Client: The target is a GCN5-related N-acetyltransferase from Salinibacter, possibly just one domain of it: MTRQELNDEIEHLAKEVLPERAQQENYPVHFDHCFLRIAYDATVGGKWDESIDRPFKDNASTDQLETAKQRLEQMVEDPDLCHRLNEKSLEYR

The starting nanobody, numbered sequentially along its chain, is: QVQLVESGGGLVQAGGSLRLSCAASGFLTSRAVMAWYRQAPGKEREWVAAIFLSNGNTKYADSVKGRFTISRDNAKNTVYLQMNSLKPEDTAVYYCYVFNKRTYWGQGTQVTVSA

Here is the predicted structure of the unmutated complex.
Amino acid sequence: MTRQELNDEIEHLAKEVLPERAQQENYPVHFDHCFLRIAYDATVGGKWDESIDRPFKDNASTDQLETAKQRLEQMVEDPDLCHRLNEKSLEYR
Amino acid sequence: QVQLVESGGGLVQAGGSLRLSCAASGFLTSRAVMAWYRQAPGKEREWVAAIFLSNGNTKYADSVKGRFTISRDNAKNTVYLQMNSLKPEDTAVYYCYVFNKRTYWGQGTQVTVSA
Repeated sequence: MTRQELNDEIEHLAKEVLPERAQQENYPVHFDHCFLRIAYDATVGGKWDESIDRPFKDNASTDQLETAKQRLEQMVEDPDLCHRLNEKSLEYR
Repeated sequence: QVQLVESGGGLVQAGGSLRLSCAASGFLTSRAVMAWYRQAPGKEREWVAAIFLSNGNTKYADSVKGRFTISRDNAKNTVYLQMNSLKPEDTAVYYCYVFNKRTYWGQGTQVTVSA
């Protein structure tokens, strides 16, 4: 997939899909930027902007974008995973 | 694995209507999301509308609210986009999108709105 296609999918999952799920299910966060933080931190295994310049969408590799997309997809299916990844993300900070 | 086939695009005068269809082959879970995106010449692909299979909730981009309606036929795994009061600015390739454990895209269908 192209960088643009990966970023389009990441934006949709974080902005439209996950916030809607969080209104109905037990998620630890509710807003797009929070879901993005969780996915990006999980992708790099640390506070993401310490290793990748902002914005992530322009400076992460396509492999990192694919991983971030996969984490978002997994969080859509599994709120408990979202809780675990959020806990790790907060520990990095 | 899900395959998506869009249909219903075409040429229409401003103010007119079109109905797009997207048939999904394969099994969709009750948590699937079906959506429409569009890409106009020289522009980035943009989200248009979504329907959440879990509860039937719909969401729309501001640019299409009140004019477009997304709906589905559960028996056929088909999502529709009813587009009313079409404007030249709606001219684009319209893509079907499905999230079903992972993301799937259709091939796109052209919609052209003439003044």

What is the site like?

Consultant: It is mostly helical and acidic. The target's E9, E16, E20, E25, E73 and E77 accompany hydrophobic L13, V17 and V76, along with H12, R21 and Q24. All structures and binding effects discussed here are computed, not measured.

Client: The first step changes the binder's F to Y at position 52, in CDR2, where the ring rests against the target's V17 and E20. What happens?

Consultant: Predicted affinity falls, and no reliable pose emerges. The added hydroxyl may be awkward to accommodate there.

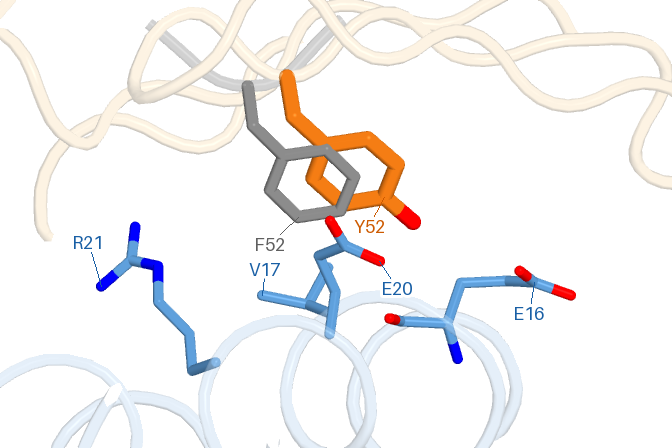
F to Y at position 52 near the target's V17 and E20, with the old side chain gray, the new one orange and target residues blue. Only one of the repeated predictions is pictured each time, with dashes for its possible hydrogen bonds; the text counts only contacts that most of the models share.

Client: What about F to Y at position 99? This CDR3 ring lies against the target's L13, E73, V76 and E77.

Consultant: It ranks worse, with an uncertain pose. A hydroxyl at the ring's tip may find no partner to compensate for lost water.

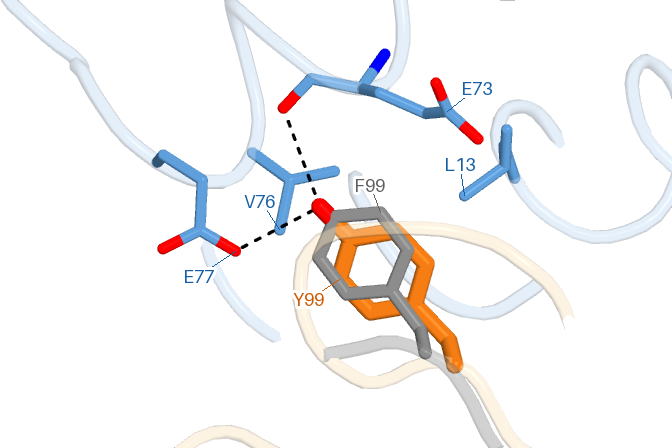
F to Y at position 99, with the target's L13, E73, V76 and E77.

Client: Next come F to L at position 52, against the target's V17 and E20, and K to W at position 101, a CDR3 residue grazing its E73 and E77.

Consultant: That is a far poorer predicted binder, with no dependable pose. A ring and a positive charge disappear together, so this step cannot apportion blame.

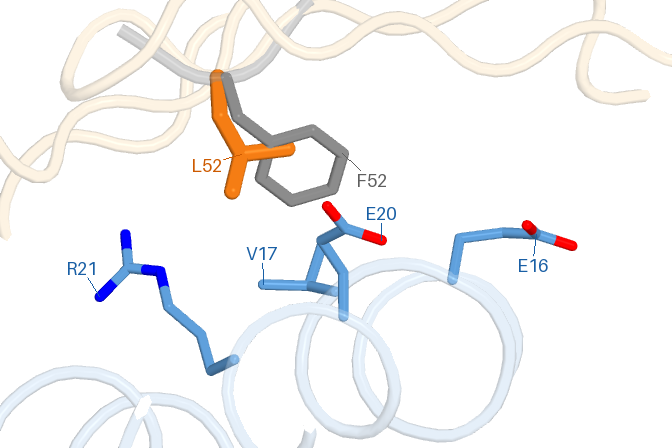
F to L at position 52, overlaid on the earlier pose near the target's V17 and E20.

Client: And F to R at position 52, beside the target's V17 and E20?

Consultant: Predicted affinity falls sharply, and the placement is unclear. Arginine could in principle pair with E20, but probably replaces the ring's hydrophobic face poorly.

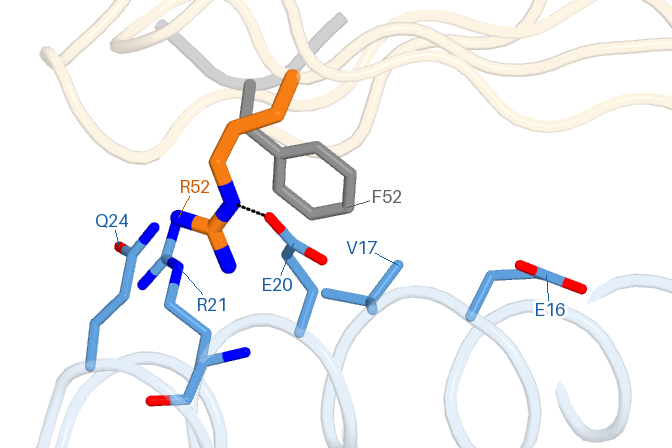
F to R at position 52, with the target's V17, E20 and Q24.

Client: Take R to E at position 31 with K to N at position 59. In CDR1, R31 forms salt bridges with the target's E25 and E77, hydrogen-bonds to V76's backbone, and lies against the like-charged R21, bonding to it through backbone. In CDR2, K59 holds the target's E16 by a salt bridge and a backbone hydrogen bond.

Consultant: The predicted effect is strongly negative, leaving no trustworthy pose. Losing two positive charges and adding an acid probably suits this acidic surface badly.

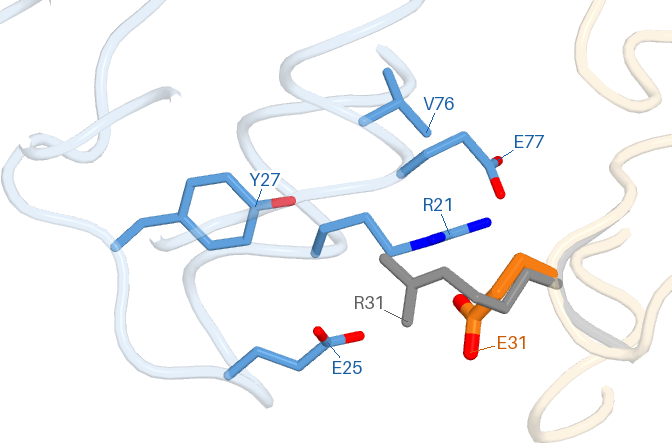
R to E at position 31, overlaid on the earlier pose near the target's R21, E25 and E77.

Client: What does F to L at position 52 do alone, against the target's V17 and E20?

Consultant: It ranks far worse, without a settled pose, so it could account for the earlier pair's result. Leucine is hydrophobic too, which suggests that the flat ring's shape matters.

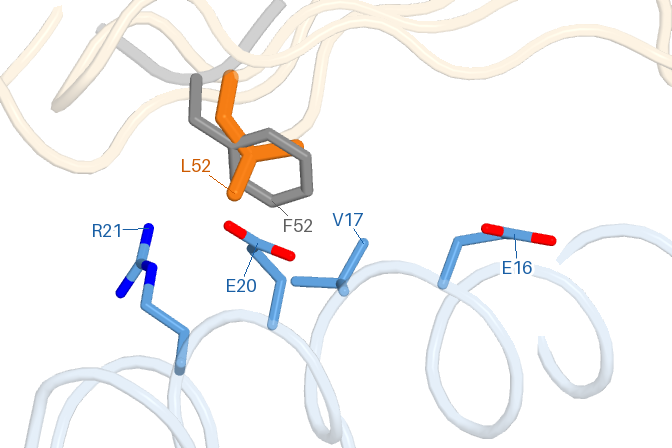
F to L at position 52, with the target's V17 and E20.

Client: How about R to I at position 31, replacing the residue that bridges the target's E25 and E77?

Consultant: Predicted affinity falls steeply, and the pose is unresolved. Isoleucine avoids like-charge repulsion with the target's R21, but the salt bridges it cannot make seem to matter more.

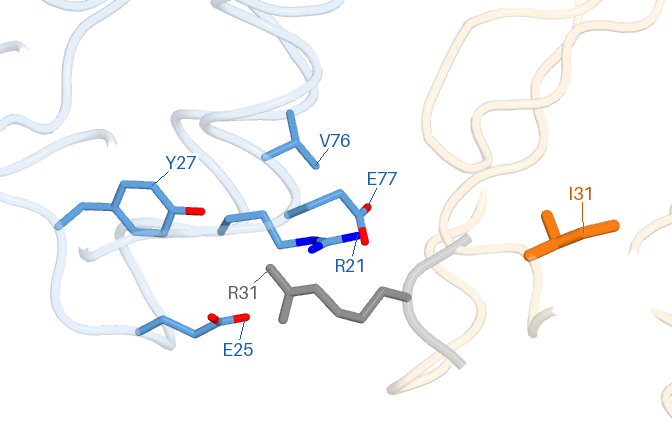
R to I at position 31, overlaid on the earlier pose near the target's R21, E25 and E77.

Client: Suppose we pair F to H at position 52, by the target's V17 and E20, with F to Y at position 99, by its L13, E73, V76 and E77.

Consultant: The result is a much poorer predicted binder with no clear pose. The drop exceeds that of Y99 alone, so the smaller, more polar histidine probably adds to the cost.

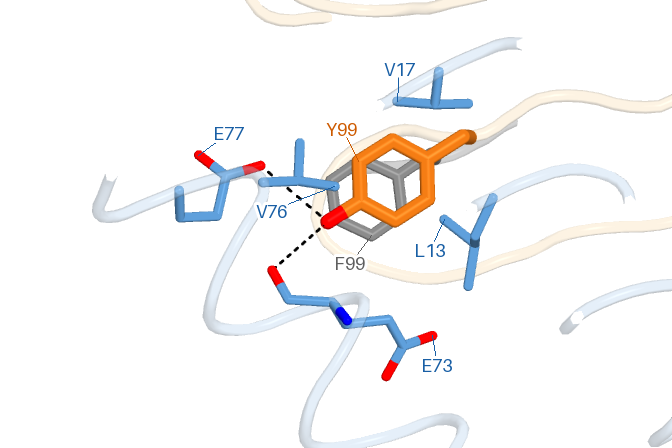
F to Y at position 99, with the target's L13, V17, E73, V76 and E77.

Client: Now F to Y at position 52, against the target's V17 and E20, comes with R to G at position 102, a CDR3 residue that only brushes its E73.

Consultant: This ranks worse, as Y52 does alone, and its placement is doubtful. Glycine's own effect is unclear.

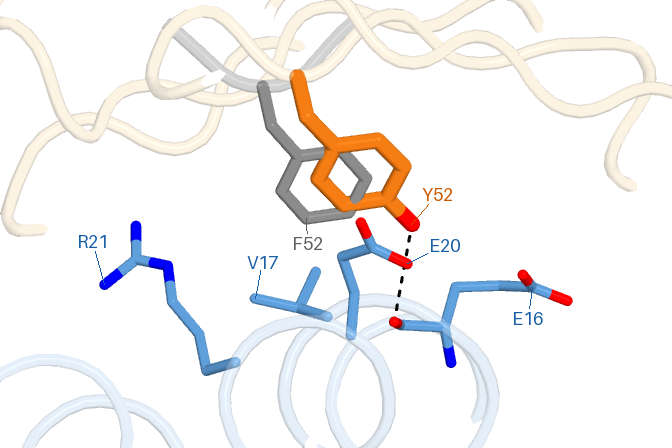
F to Y at position 52, with the target's E16, V17, E20 and R21.

Client: What about T to S at position 103? This CDR3 threonine touches the target's E9 and hydrogen-bonds to its E73 through both backbone and side chain.

Consultant: Predicted affinity rises, and this becomes the working design. Serine keeps only the backbone bond to E73, so the contacts do not explain the gain. Dropping the methyl group may let the loop settle more easily.

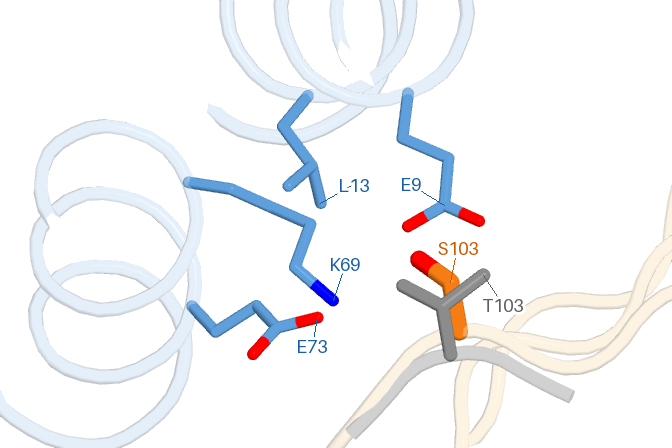
T to S at position 103, with the target's E9, L13 and E73.

Client: With S103 in place, how does F to H at position 99 fare, against the target's L13, E73, V76 and E77?

Consultant: It ranks worse than the working design. Histidine still meets L13 and E73 and hydrogen-bonds to E77, but no longer sits snugly against V76 or E77. That bond apparently cannot repay the lost packing.

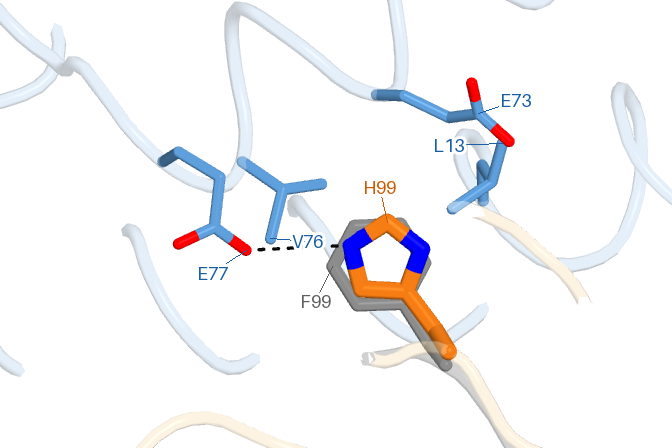
F to H at position 99, with the target's L13, E73, V76 and E77.

Client: And K to R at position 59, where lysine engages the charge and backbone of the target's E16?

Consultant: The predicted effect is negative. Arginine forms salt bridges with both E16 and E20 but loses the backbone bond. Its bulkier tip may fit less well, though the contacts give no firm explanation.

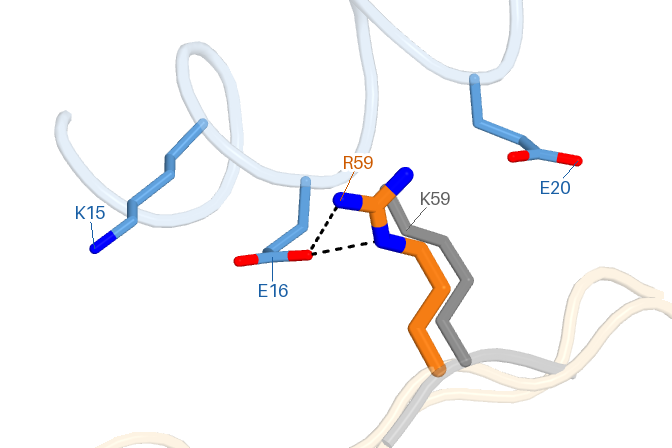
K to R at position 59, with the target's K15, E16 and E20.

Client: Consider S to D at position 54, a CDR2 residue with no consistent target contact.

Consultant: It is a poorer predicted binder. The aspartate lands near the target's E25, and the binder's F99 loses its packing against the target's E77. Repulsion between the neighboring acids is a likely cause.

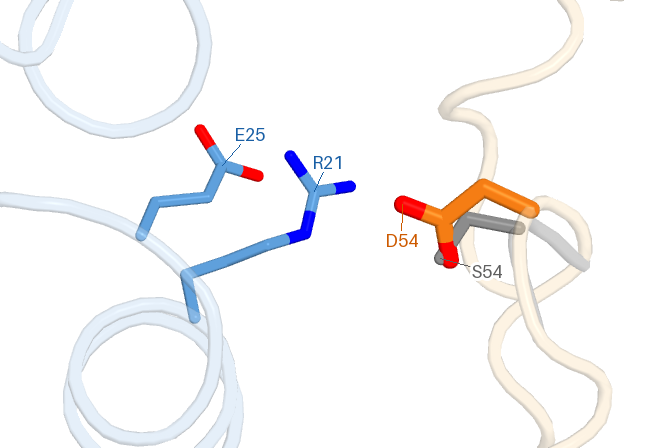
S to D at position 54, with the target's R21 and E25.

Client: What follows from K to E at position 59, the partner of the target's E16?

Consultant: Predicted affinity falls a long way, and no convincing pose remains. Reversing the charge presumably turns attraction into repulsion from the target's E16 and E20.

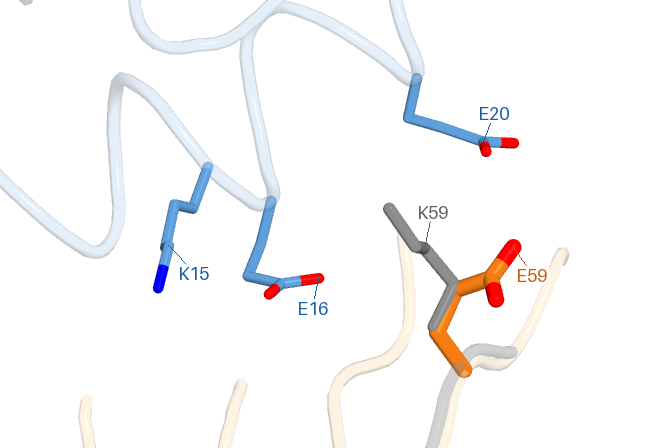
K to E at position 59, overlaid on the earlier pose near the target's E16 and E20.

Client: Take V to F at position 33 with F to W at position 99. V33, in CDR1, skims the target's V17 and R21, while F99 lies on its L13, E73, V76 and E77.

Consultant: The pair ranks far better and becomes the working design. F33 rests on V17, and W99 keeps the old ring's partners while adding a hydrogen bond to E77. The larger rings probably cover the hydrophobic patch more fully, though neither can be credited separately.

The pose also shifts. The binder's R31 now presses against the target's E77, K59 pairs with E20, and Y97 replaces Y37 in hydrogen-bonding to H12. The binder's W47 leaves the target's E16, and F52 leaves V17.

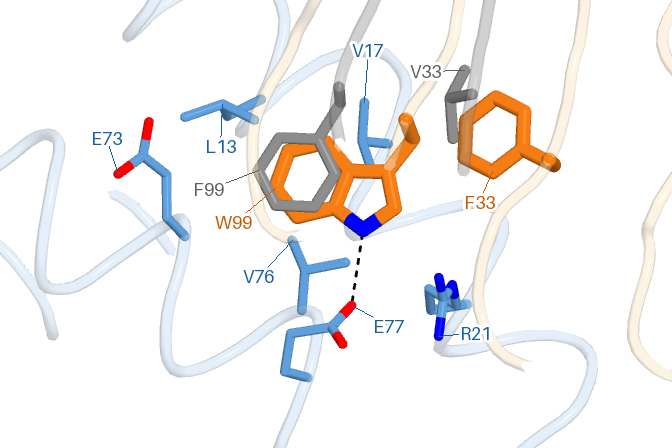
V to F at position 33 and F to W at position 99, with the target's L13, V17, V76 and E77.

Client: From there, what about K to N at position 59 with Y to S at position 97? K59 lies along the target's E20 in a salt bridge, and Y97, in CDR3, touches and hydrogen-bonds to its H12.

Consultant: The predicted effect is heavily negative, with no reliable placement. Both shorter side chains may fall short of their partners, but their shares cannot be separated.

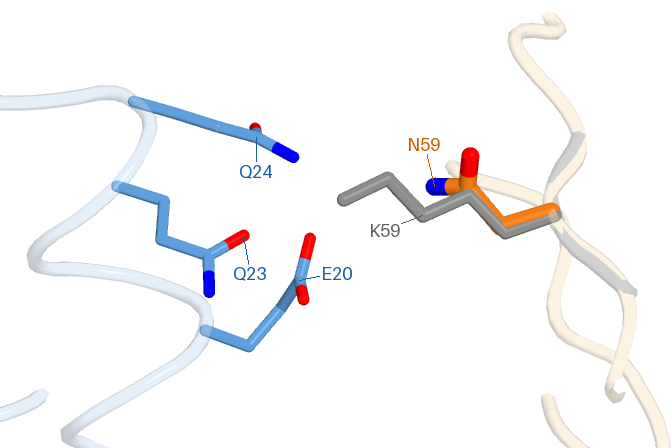
K to N at position 59, overlaid on the earlier pose near the target's E20, Q23 and Q24.

Client: And W to K at position 99 with S to R at position 103? W99 covers the target's L13, E73, V76 and E77, hydrogen-bonding to E77, and S103 now hydrogen-bonds to its E9.

Consultant: That makes a far poorer predicted binder, with an indeterminate pose. Lost aromatic packing, crowding at position 103, or both may outweigh any attraction to the acids.

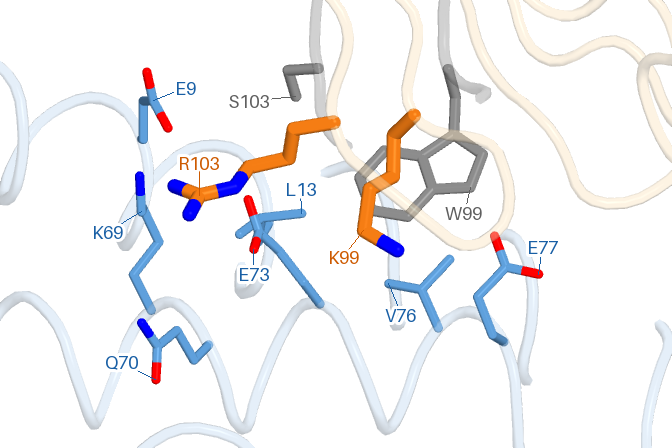
W to K at position 99 and S to R at position 103, with the target's E9, L13, E73 and E77.

Client: Which design is best overall?

Consultant: The one carrying F33, W99 and S103, which ranks far better than the start and has a confidently predicted interface: QVQLVESGGGLVQAGGSLRLSCAASGFLTSRAFMAWYRQAPGKEREWVAAIFLSNGNTKYADSVKGRFTISRDNAKNTVYLQMNSLKPEDTAVYYCYVWNKRSYWGQGTQVTVSA

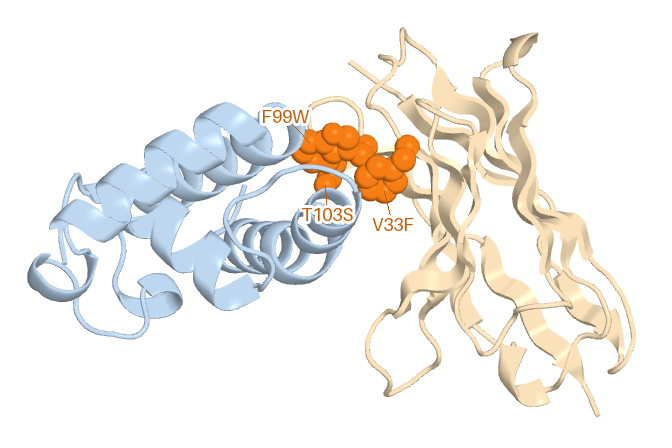
The final complex, with the target pale blue, the binder pale orange and the changed side chains as orange spheres.

Client: So what does this target want from a binder?

Consultant: The predictions favor aromatic rings over its hydrophobic patch and well-placed positive charges at the acidic edges. That means W99 on the target's L13 and V76 together with F33 on V17, and phenylalanine at position 52 against E20. Binder position 31 favors arginine, reaching the target's E25 and E77, and position 59 favors lysine, reaching E20. A small serine suits position 103, near the target's E9. The binder's Y37, Y97 and W105 surround the target's H12, though none is tested alone.

The predictions argue against acids at binder positions 54 and 59, losing R31, replacing F52, and tyrosine or histidine at position 99. Positive charge is no general remedy, since arginine at either position 52 or 59 lowers predicted affinity.